Mutations in a nanobody against a nuclear transport factor 2 family protein

Target, a nuclear transport factor 2 family protein from the Terrabacteria group: MAASERRRIARESYLAFAAGGRSFFEERLGEGFSFSSPADPQLDRDGWFERCWPAAGRGQEFEFVRLLETGDEVIVTYEIRRPDGSGARNTEVLTFDDEDMFVSTEVYFGWELT

Starting nanobody (VHH): EVQLVESGGGLVQAGGSLRLSCAASGRTLSTYIMGWFRQAPGKERTFVARIKWSDGNTYYADSVKGRFTISRDNAKNTVYLQMNSLKPEDTAIYYCAARRLGDPYSPYAYWGQGTQVTVSS

The predicted pose of the binder on its target:
């Protein structure tokens, strides 16, 4: 099993998002990738690039609170901060296939940071 | 979705003041950050100020601190930008924008049409 590898890939995905590293996602999001959040309850891979990718590479900073691997999932709690002085603590559940491609992301909004 | 309409732009002499308004419609903004951006001729759009709808917390770009004040009227679903001590370098199209608070994947996705502010020397 690629347990420590999935945790590394999960961490890298947030750093790549912040850096605007689109190739990371073009390589790692599976064809059947699905994304769910309170704002966008059901997106496929193309939908994620259309709706979510525009937020990438905007100077946001991630600080990881926890990265917990269980089976084919990694549970990530992070604090994000943005150049407009705002921030949030959220949790996401990232699911991987046997080739360590992203199968899905579920986003759970937490609370805003002061 | 959210629709945003700016007003209050115009021509003003340096040292003068203008008040921009941004009326929001379509939904309650309680989970949104409302912001003002500006775009000078030939330049990229840049951040000016934002306000969290829920608690009124504000944040300003360094270039406008002390001169501009962002505020909101919860009952009218309207955001204001009071611009004082205007300088020729403040000349730009000013845009109102909104994004969801706390959503890491929500850019400023809602934009008004823009209102021109011209500051003559």
């Amino acid at each position: 099993m690629a347990a420590s590898e999935r945790r590394r890939i999960a961490r890298e995905s947030y750093l790549a998002f912040a850096a605007g590293g689109r190739s990371f996602f073009e390589e790692r999001l599976g064809e059947g990738f699905s994304f769910s959040s309170p704002a966008d309850p059901q997106l496929d891979r193309d939908g994620w690039f259309e709706r979510c990718w525009p937020a990438a590479g905007r100077g946001q900073e991630f600080e990881f609170v926890r990265l917990l691997e269980t089976g084919d999932e990694v549970i990530v709690t992070y604090e994000i901060r943005r150049p407009d002085g705002s921030g949030a603590r959220n949790t996401e559940v990232l699911t991987f296939d046997d080739e360590d491609m992203f199968v899905s992301t579920e986003v759970y909004f937490g609370w805003e940071l002061t | 979705e959210v629709q945003l309409v700016e007003s209050g732009g115009g021509l003003v002499q340096a040292g003068g003041s203008l008040r921009l308004s941004c009326a929001a419609s379509g939904r309650t903004l309680s989970t949104y950050i409302m912001g003002w951006f500006r775009q000078a001729p030939g330049k990229e759009r840049t951040f000016v100020a934002r306000i969290k709808w829920s608690d009124g917390n504000t944040y300003y770009a360094d270039s406008v601190k002390g001169r501009f004040t962002i505020s909101r009227d919860n009952a009218k679903n309207t955001v204001y930008l009071q611009m004082n001590s205007l300088k020729p370098e403040d000349t730009a199209i000013y845009y109102c924008a909104a994004r969801r608070l706390g959503d890491p994947y929500s850019p400023y996705a809602y934009w008004g049409q823009g209102t021109q502010v011209t500051v003559s020397s």

The site combined target helices (including F17, C52 and A55), strands (including F35, R82, N90, E92, F109 and E112) and loops (including A39, R58 and D84). The nanobody met it mainly through CDR3 and CDR2. Numbering is sequential along each chain, not by an antibody scheme. All structures and changes in binding were computed, and none was checked by experiment. Each trial mutated the template, meaning the best nanobody so far, and was compared with it.

Trial 1 made R99Q in CDR3. R99 had formed a salt bridge with target D84 and a hydrogen bond with S86, while lying against the like-charged R82. Predicted binding was much weaker, and no reliable pose emerged. In this template, the salt bridge may have been worth more than relief from the repulsion.

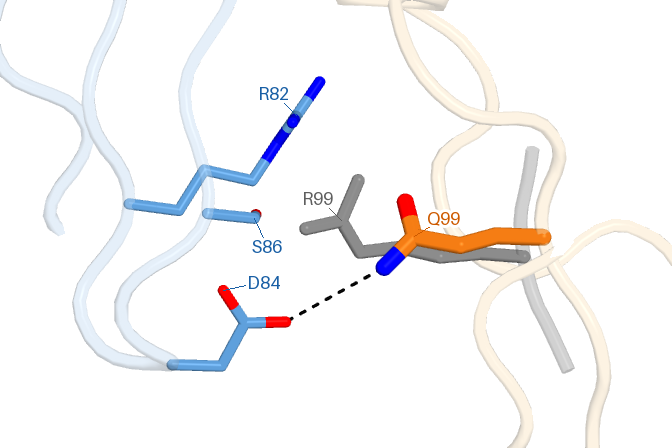
R99Q near target R82, D84 and S86, with the old side chain gray, the new one orange and target residues blue. Each close-up shows one of several predicted models, with close polar atoms joined by dashes; the text follows the consensus of the predictions, so the two can differ.

Trial 2 combined R99Q with I33A in CDR1 and R100E in CDR3. I33 had only grazed target D84 and S86, and R100 had grazed A39. The variant ranked far lower and could not be placed with confidence. The added mutations did not rescue R99Q.

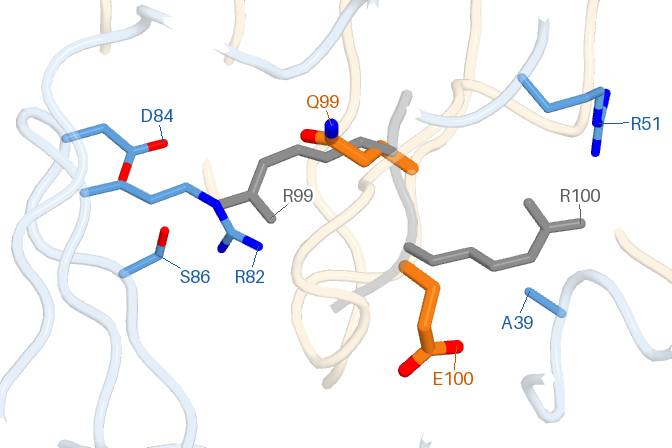
R99Q and R100E with target A39, R51, R82, D84 and S86.

Trial 3 made Y59L in CDR2, plus Y105L and S106G in CDR3. Y59 had packed on target D84 and G85, and S106 had brushed A55 and R82. Y105 had nestled among target F17, F35, C52, E92 and V107, hydrogen-bonding to E92. Predicted affinity fell sharply, leaving the pose uncertain. Leucine lacks tyrosine's ring and hydroxyl, a plausible cost at 105, though the mutations were not separated.

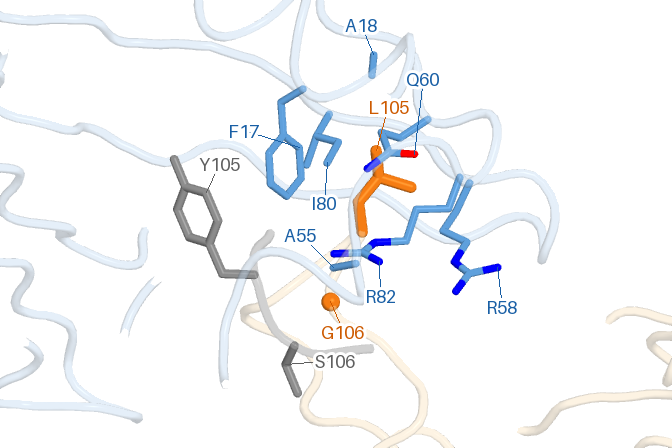
Y105L and S106G laid onto the template's pose, near target F17, A55, R58 and R82.

Trial 4 paired R99Q and R100E, replacing the arginines beside target D84 and A39. The pair was predicted to destabilize the complex greatly, and no dependable pose was found. As R99Q had already done this alone, little could be learned about R100E.

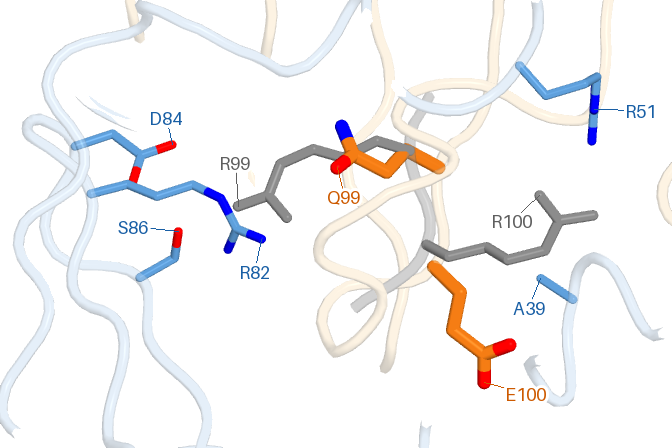
R99Q and R100E beside target A39, R82, D84 and S86.

Trial 5 made L101R and P104F in CDR3. L101 had rested on target E112, while P104 had packed on Y78 and F109 and made a backbone hydrogen bond to R82. Predicted affinity was far lower, with no trustworthy pose. Arginine could in principle pair with E112, but losing the leucine's packing or the proline's rigidity may have mattered more.

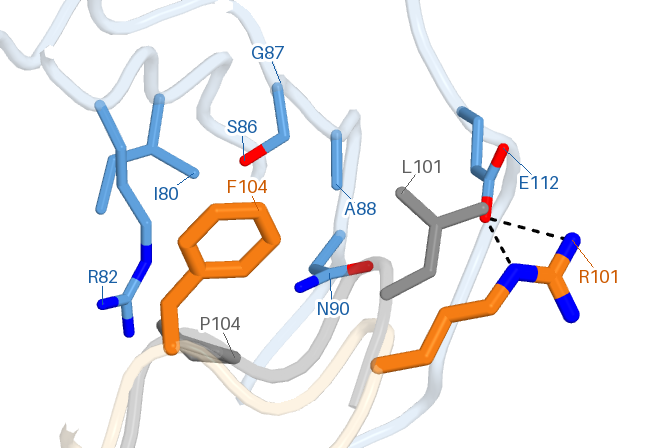
P104F and L101R near target I80, R82, N90 and E112.

Trial 6 combined R50Q in CDR2 with Y105M and Y108P in CDR3. R50 had packed on target D84 and hydrogen-bonded to the backbone of D84 and G85. Y108 had also bonded to D84, and Y105 had occupied the pocket by E92. The design ranked much lower, its pose unresolved. Polar contacts were put at risk in both places.

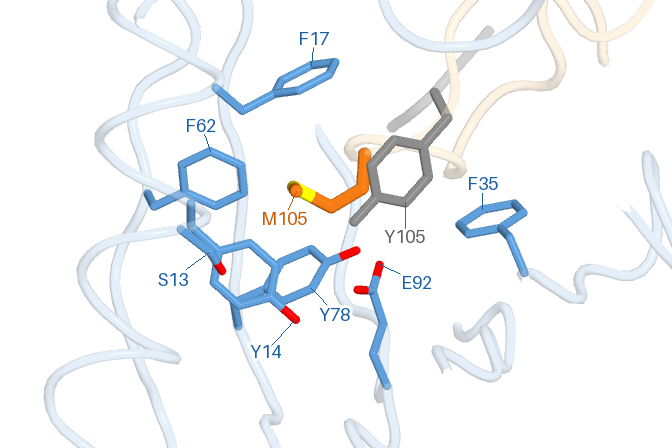
Y105M among target Y14, F17, F35, Y78 and E92.

Trial 7 made R99S and D103E in CDR3. R99 had paired with target D84, and D103 had packed on F109, with a backbone hydrogen bond to R82. Predicted binding weakened greatly, and the model gave no firm placement. Serine cannot keep the salt bridge, though the longer acid at 103 may also have contributed.

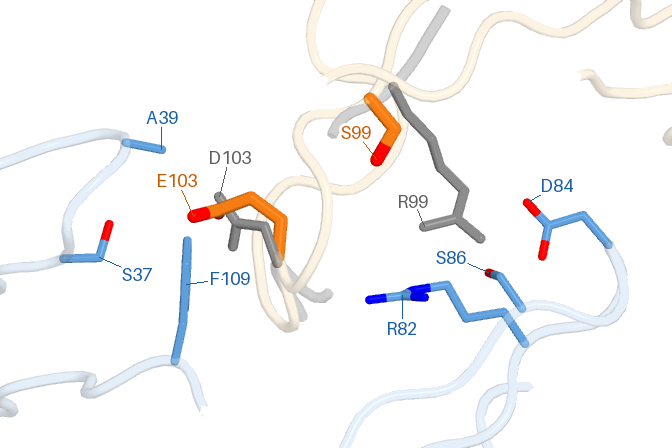
D103E and R99S with target A39, R82, D84, S86 and F109.

Trial 8 introduced R100W and Y105I, at the light contact with target A39 and in the pocket by E92. Predicted affinity decreased steeply, without a credible pose. Isoleucine is hydrophobic, but it probably could not match the ring's reach, and it has no hydroxyl for E92.

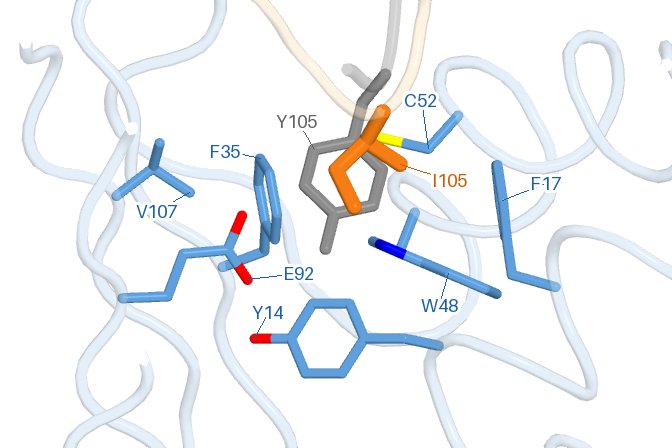
Y105I among target Y14, F17, F35, W48, C52, E92 and V107.

Trial 9 made I33L and Y105W, changing the residue that skimmed target D84 and S86 and the pocket tyrosine. The variant ranked lower, plainly but less severely than the earlier ones, and again lacked a reliable pose. An aromatic ring may partly suit the pocket, although the effect of I33L was not separated.

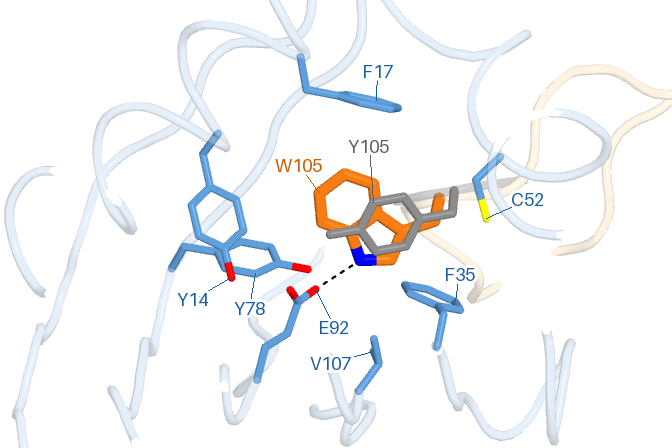
Y105W among target Y14, F17, F35, C52, Y78, E92 and V107.

Trial 10 made G102Q and Y105S in CDR3. G102 had hydrogen-bonded through its backbone to target N90, and Y105 had packed against F17, F35 and their neighbors. Predicted binding was far weaker, with the pose in doubt. Serine would probably leave the pocket largely empty.

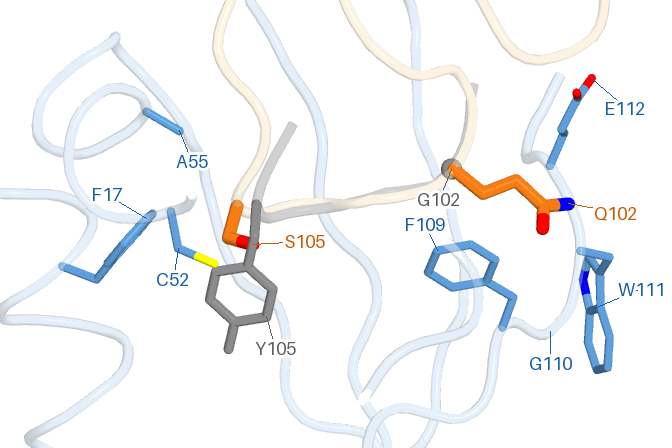
Y105S and G102Q near target F17, C52, F109, W111 and E112.

Trial 11 paired R99Q with P107Y in CDR3. R99 had bridged to target D84, and P107 had packed on P54 and A55. Predicted affinity increased, and this became the template. Q99 hydrogen-bonded to target D84 and Y107 packed on R58 and R82, while nanobody P104 lost its contact with target Y78. Since R99Q alone had ranked far lower, the gain pointed to Y107, alone or in concert with Q99. A flat ring can pack well against arginine side chains.

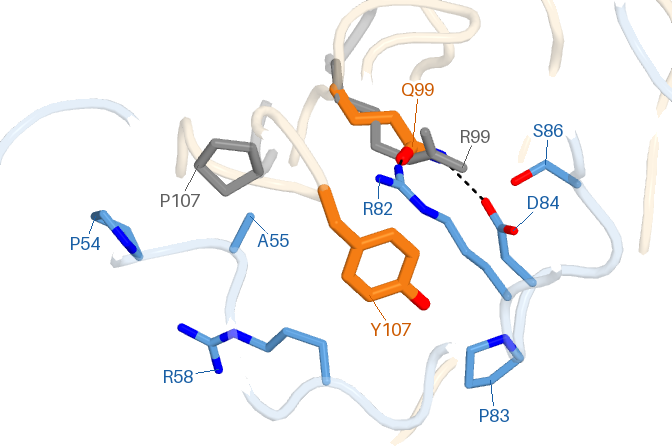
R99Q and P107Y with target P54, A55, R58, R82 and D84.

Trial 12 made R50N, L101Y and D103Q. R50 had held the backbone of target D84, L101 had packed on E112, and D103 had contacted R82 and F109. The set was predicted to destabilize the complex severely and yielded no convincing pose. Asparagine may be too short to stand in for R50, but any of the mutations could have been responsible.

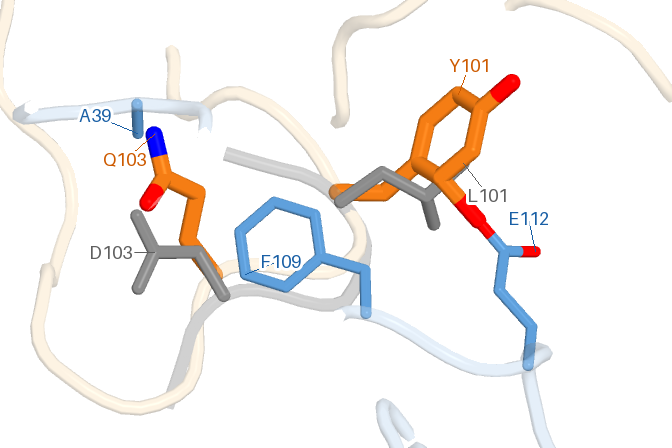
D103Q and L101Y near target A39, F109 and E112.

Trial 13 made R50Y alone, at the arginine that packed on target D84 and bonded to its backbone. Predicted affinity was much lower. Y50 still packed on and hydrogen-bonded to D84, and nanobody R100 gained packing on target F109. However, nanobody F47 and Q99 lost contacts with target D84, and Y59 lost its packing on G85. A rigid, neutral ring apparently suited this acidic loop less than a flexible cation did.

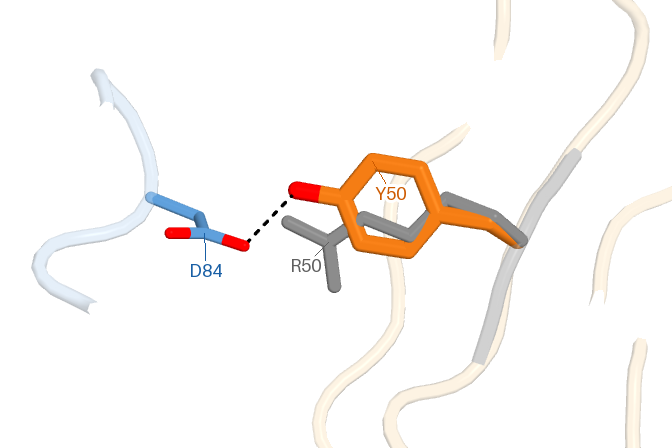
R50Y at target D84, with the old binder laid onto the new pose.

Trial 14 combined K52R in CDR2 with G102L and Y107P. K52 had formed a salt bridge with target E112, G102 had bonded to N90, and Y107 had packed on R58 and R82. The variant ranked far lower, with no secure pose. Restoring proline beside Q99 recreated the pairing of trial 1, which may explain the drop.

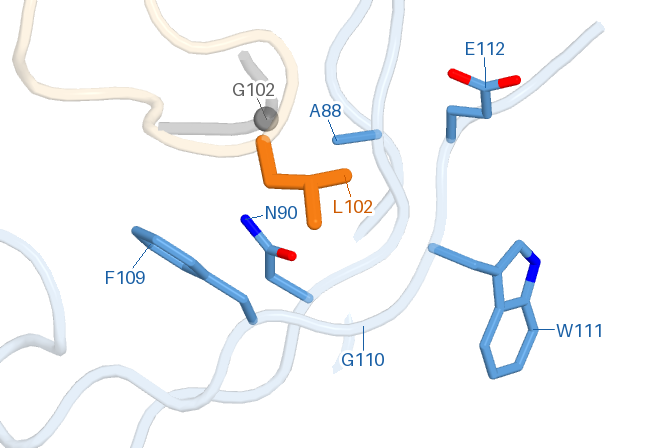
G102L near target A88, N90, F109, G110, W111 and E112.

Trial 15 made G102L alone, where glycine had offered only its backbone bond to target N90. The mutation was predicted to stabilize the complex and was carried forward. L102 kept that bond and added packing on target F109, W111 and E112, probably covering surface that glycine had left bare. This evidently outweighed the costs: nanobody D103 came near the like-charged target D40, K52 lost packing on E112, and P104 lost its bond to R82. The drop in trial 14 therefore seemed to require K52R, Y107P or both.

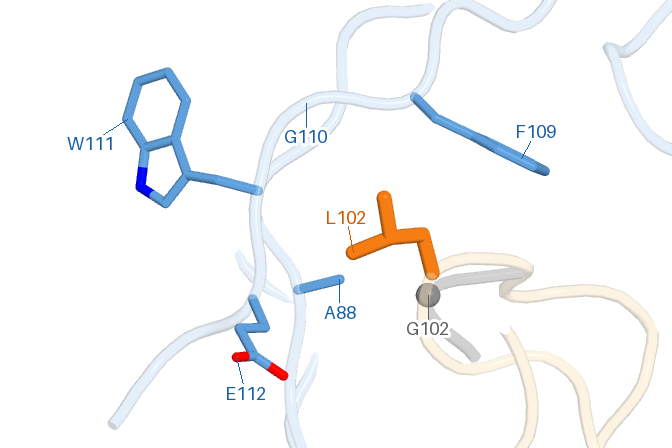
G102L with target A88, F109, G110, W111 and E112.

Trial 16 made Q99V, S106Y and Y107K. Q99 had packed on target R82 and bonded to D84, S106 had barely reached A55, and Y107 had lain against A55, R58 and R82. Predicted affinity dropped a long way, and no pose was well supported. Valine has no side-chain hydrogen bond to offer, and lysine would bring positive charge toward the target's arginines. Either could have hurt, as could the added bulk at 106.

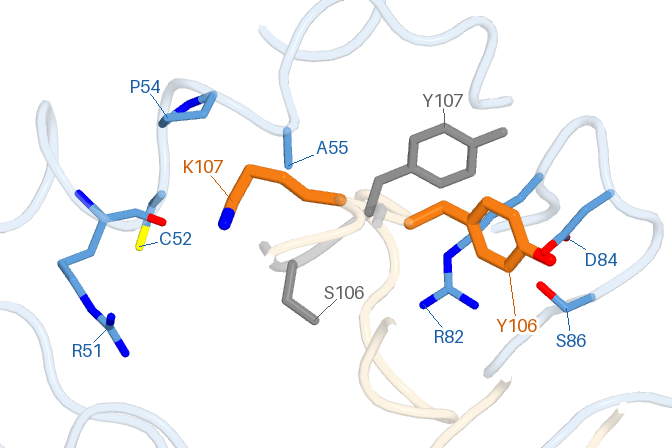
Y107K and S106Y laid onto the template's pose, near target R51, C52, P54, A55 and R82.

Trial 17 made I33A, R100E and Y107F. I33 had grazed target R82, D84 and S86, R100 had packed on A39, and Y107 had packed on A55, R58 and R82. Predicted binding was stronger, making this the template. A33 had no steady contact, E100 only brushed target R82 and F109, and F107 packed on A55 and R58.

Elsewhere, nanobody R50 gained a salt bridge with target D84, K52 regained packing on E112, L101 reached S86, and D55 no longer lay near the like-charged E112. Nanobody F47 and Y59 lost packing on target D84 and G85, respectively. The gain may have come from this resettling and could not be assigned to one mutation. I33A and R100E had also appeared in trial 2, so their background seemed to matter.

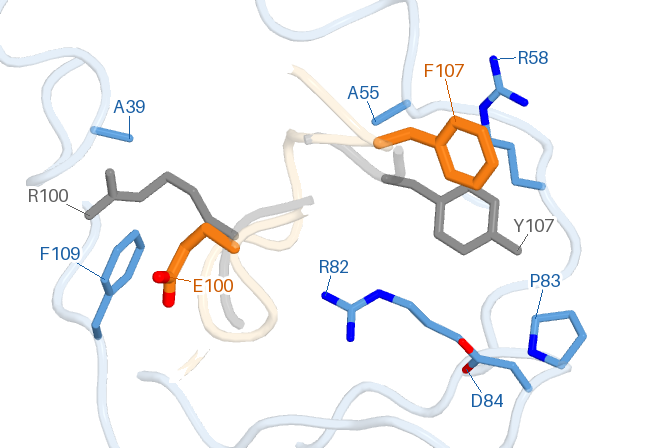
Y107F and R100E with target A39, A55, R58, R82 and F109.

Trial 18 combined R50Y and S54Y in CDR2 with E100W. R50 had formed a salt bridge and a backbone contact with target D84, S54 had hydrogen-bonded to E112, and E100 had been marginal. The design ranked much lower and had no dependable pose. This agreed with trial 13, although the other bulky substitutions may have added to the loss.

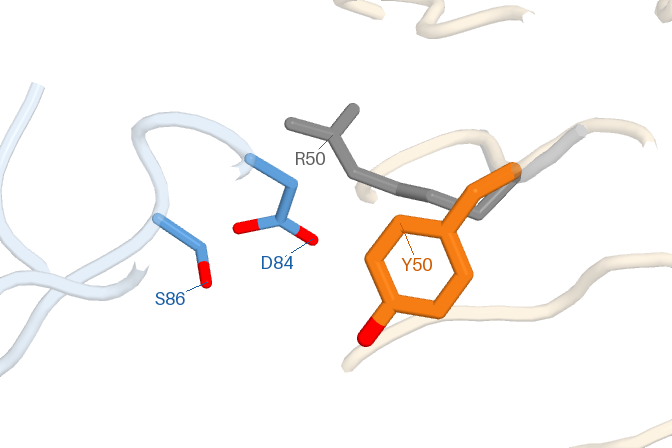
R50Y laid onto the template's pose, near target D84 and S86.

Trial 19 made L101F and F107P. L101 had packed on target S86 and E112, with a backbone bond to R82, and F107 had packed on A55 and R58. Predicted affinity decreased greatly, and the pose shifted. F101 now lay on target A39 and F109, and P107 on A55 and R82. Nanobody Y32 gained a hydrogen bond to target E112, and F47 and Y59 regained their packing. However, nanobody R50, K52 and S54 lost hydrogen bonds to target D84, L113 and E112, respectively. The shift probably loosened the hold of CDR2.

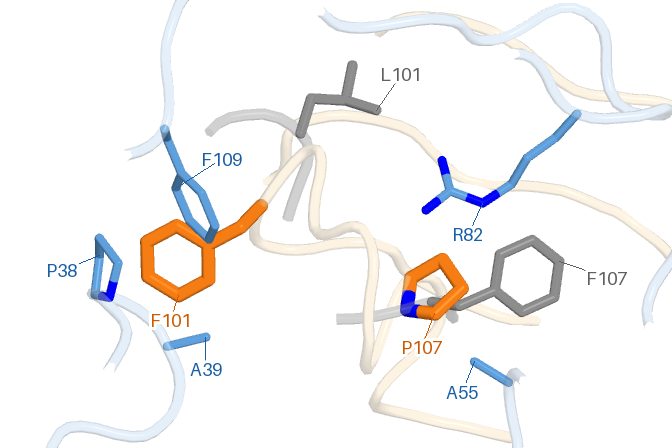
L101F and F107P near target P38, A39, A55, R82 and F109, with the old binder laid onto the new pose.

The best design came from trial 17 and carried I33A, R99Q, R100E, G102L and P107F. It ranked far higher than the start and had a confidently predicted interface.

Final nanobody: EVQLVESGGGLVQAGGSLRLSCAASGRTLSTYAMGWFRQAPGKERTFVARIKWSDGNTYYADSVKGRFTISRDNAKNTVYLQMNSLKPEDTAIYYCAAQELLDPYSFYAYWGQGTQVTVSS

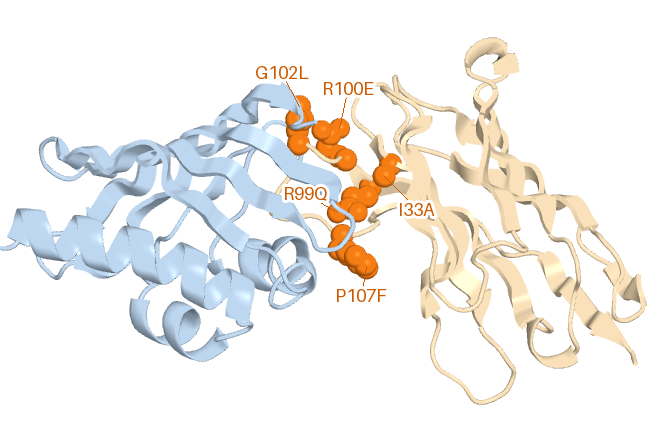
The final complex, with the target pale blue, the nanobody pale orange and side chains that differ from the start as orange spheres.

Overall, the predictions favored a CDR3 built around hydrophobic contacts: tyrosine at 105 in the pocket formed by target F17, F35, C52, E92 and V107, leucine at 102 against F109 and W111, and an aromatic ring at 107 against A55 and R58. Nanobody L101, L102 and D103 supplied backbone hydrogen bonds to target R82 and N90. In CDR2, the predictions favored positive or polar partners for the target's acids, with R50 at D84, and K52 and S54 at E112, while Y59 packed on D84.

They disfavored tyrosine at 50 and the loss of R99 while 107 was proline. Every variant that replaced Y105, L101 or D103 also ranked lower, but each carried other mutations, so the case for keeping those residues is less direct.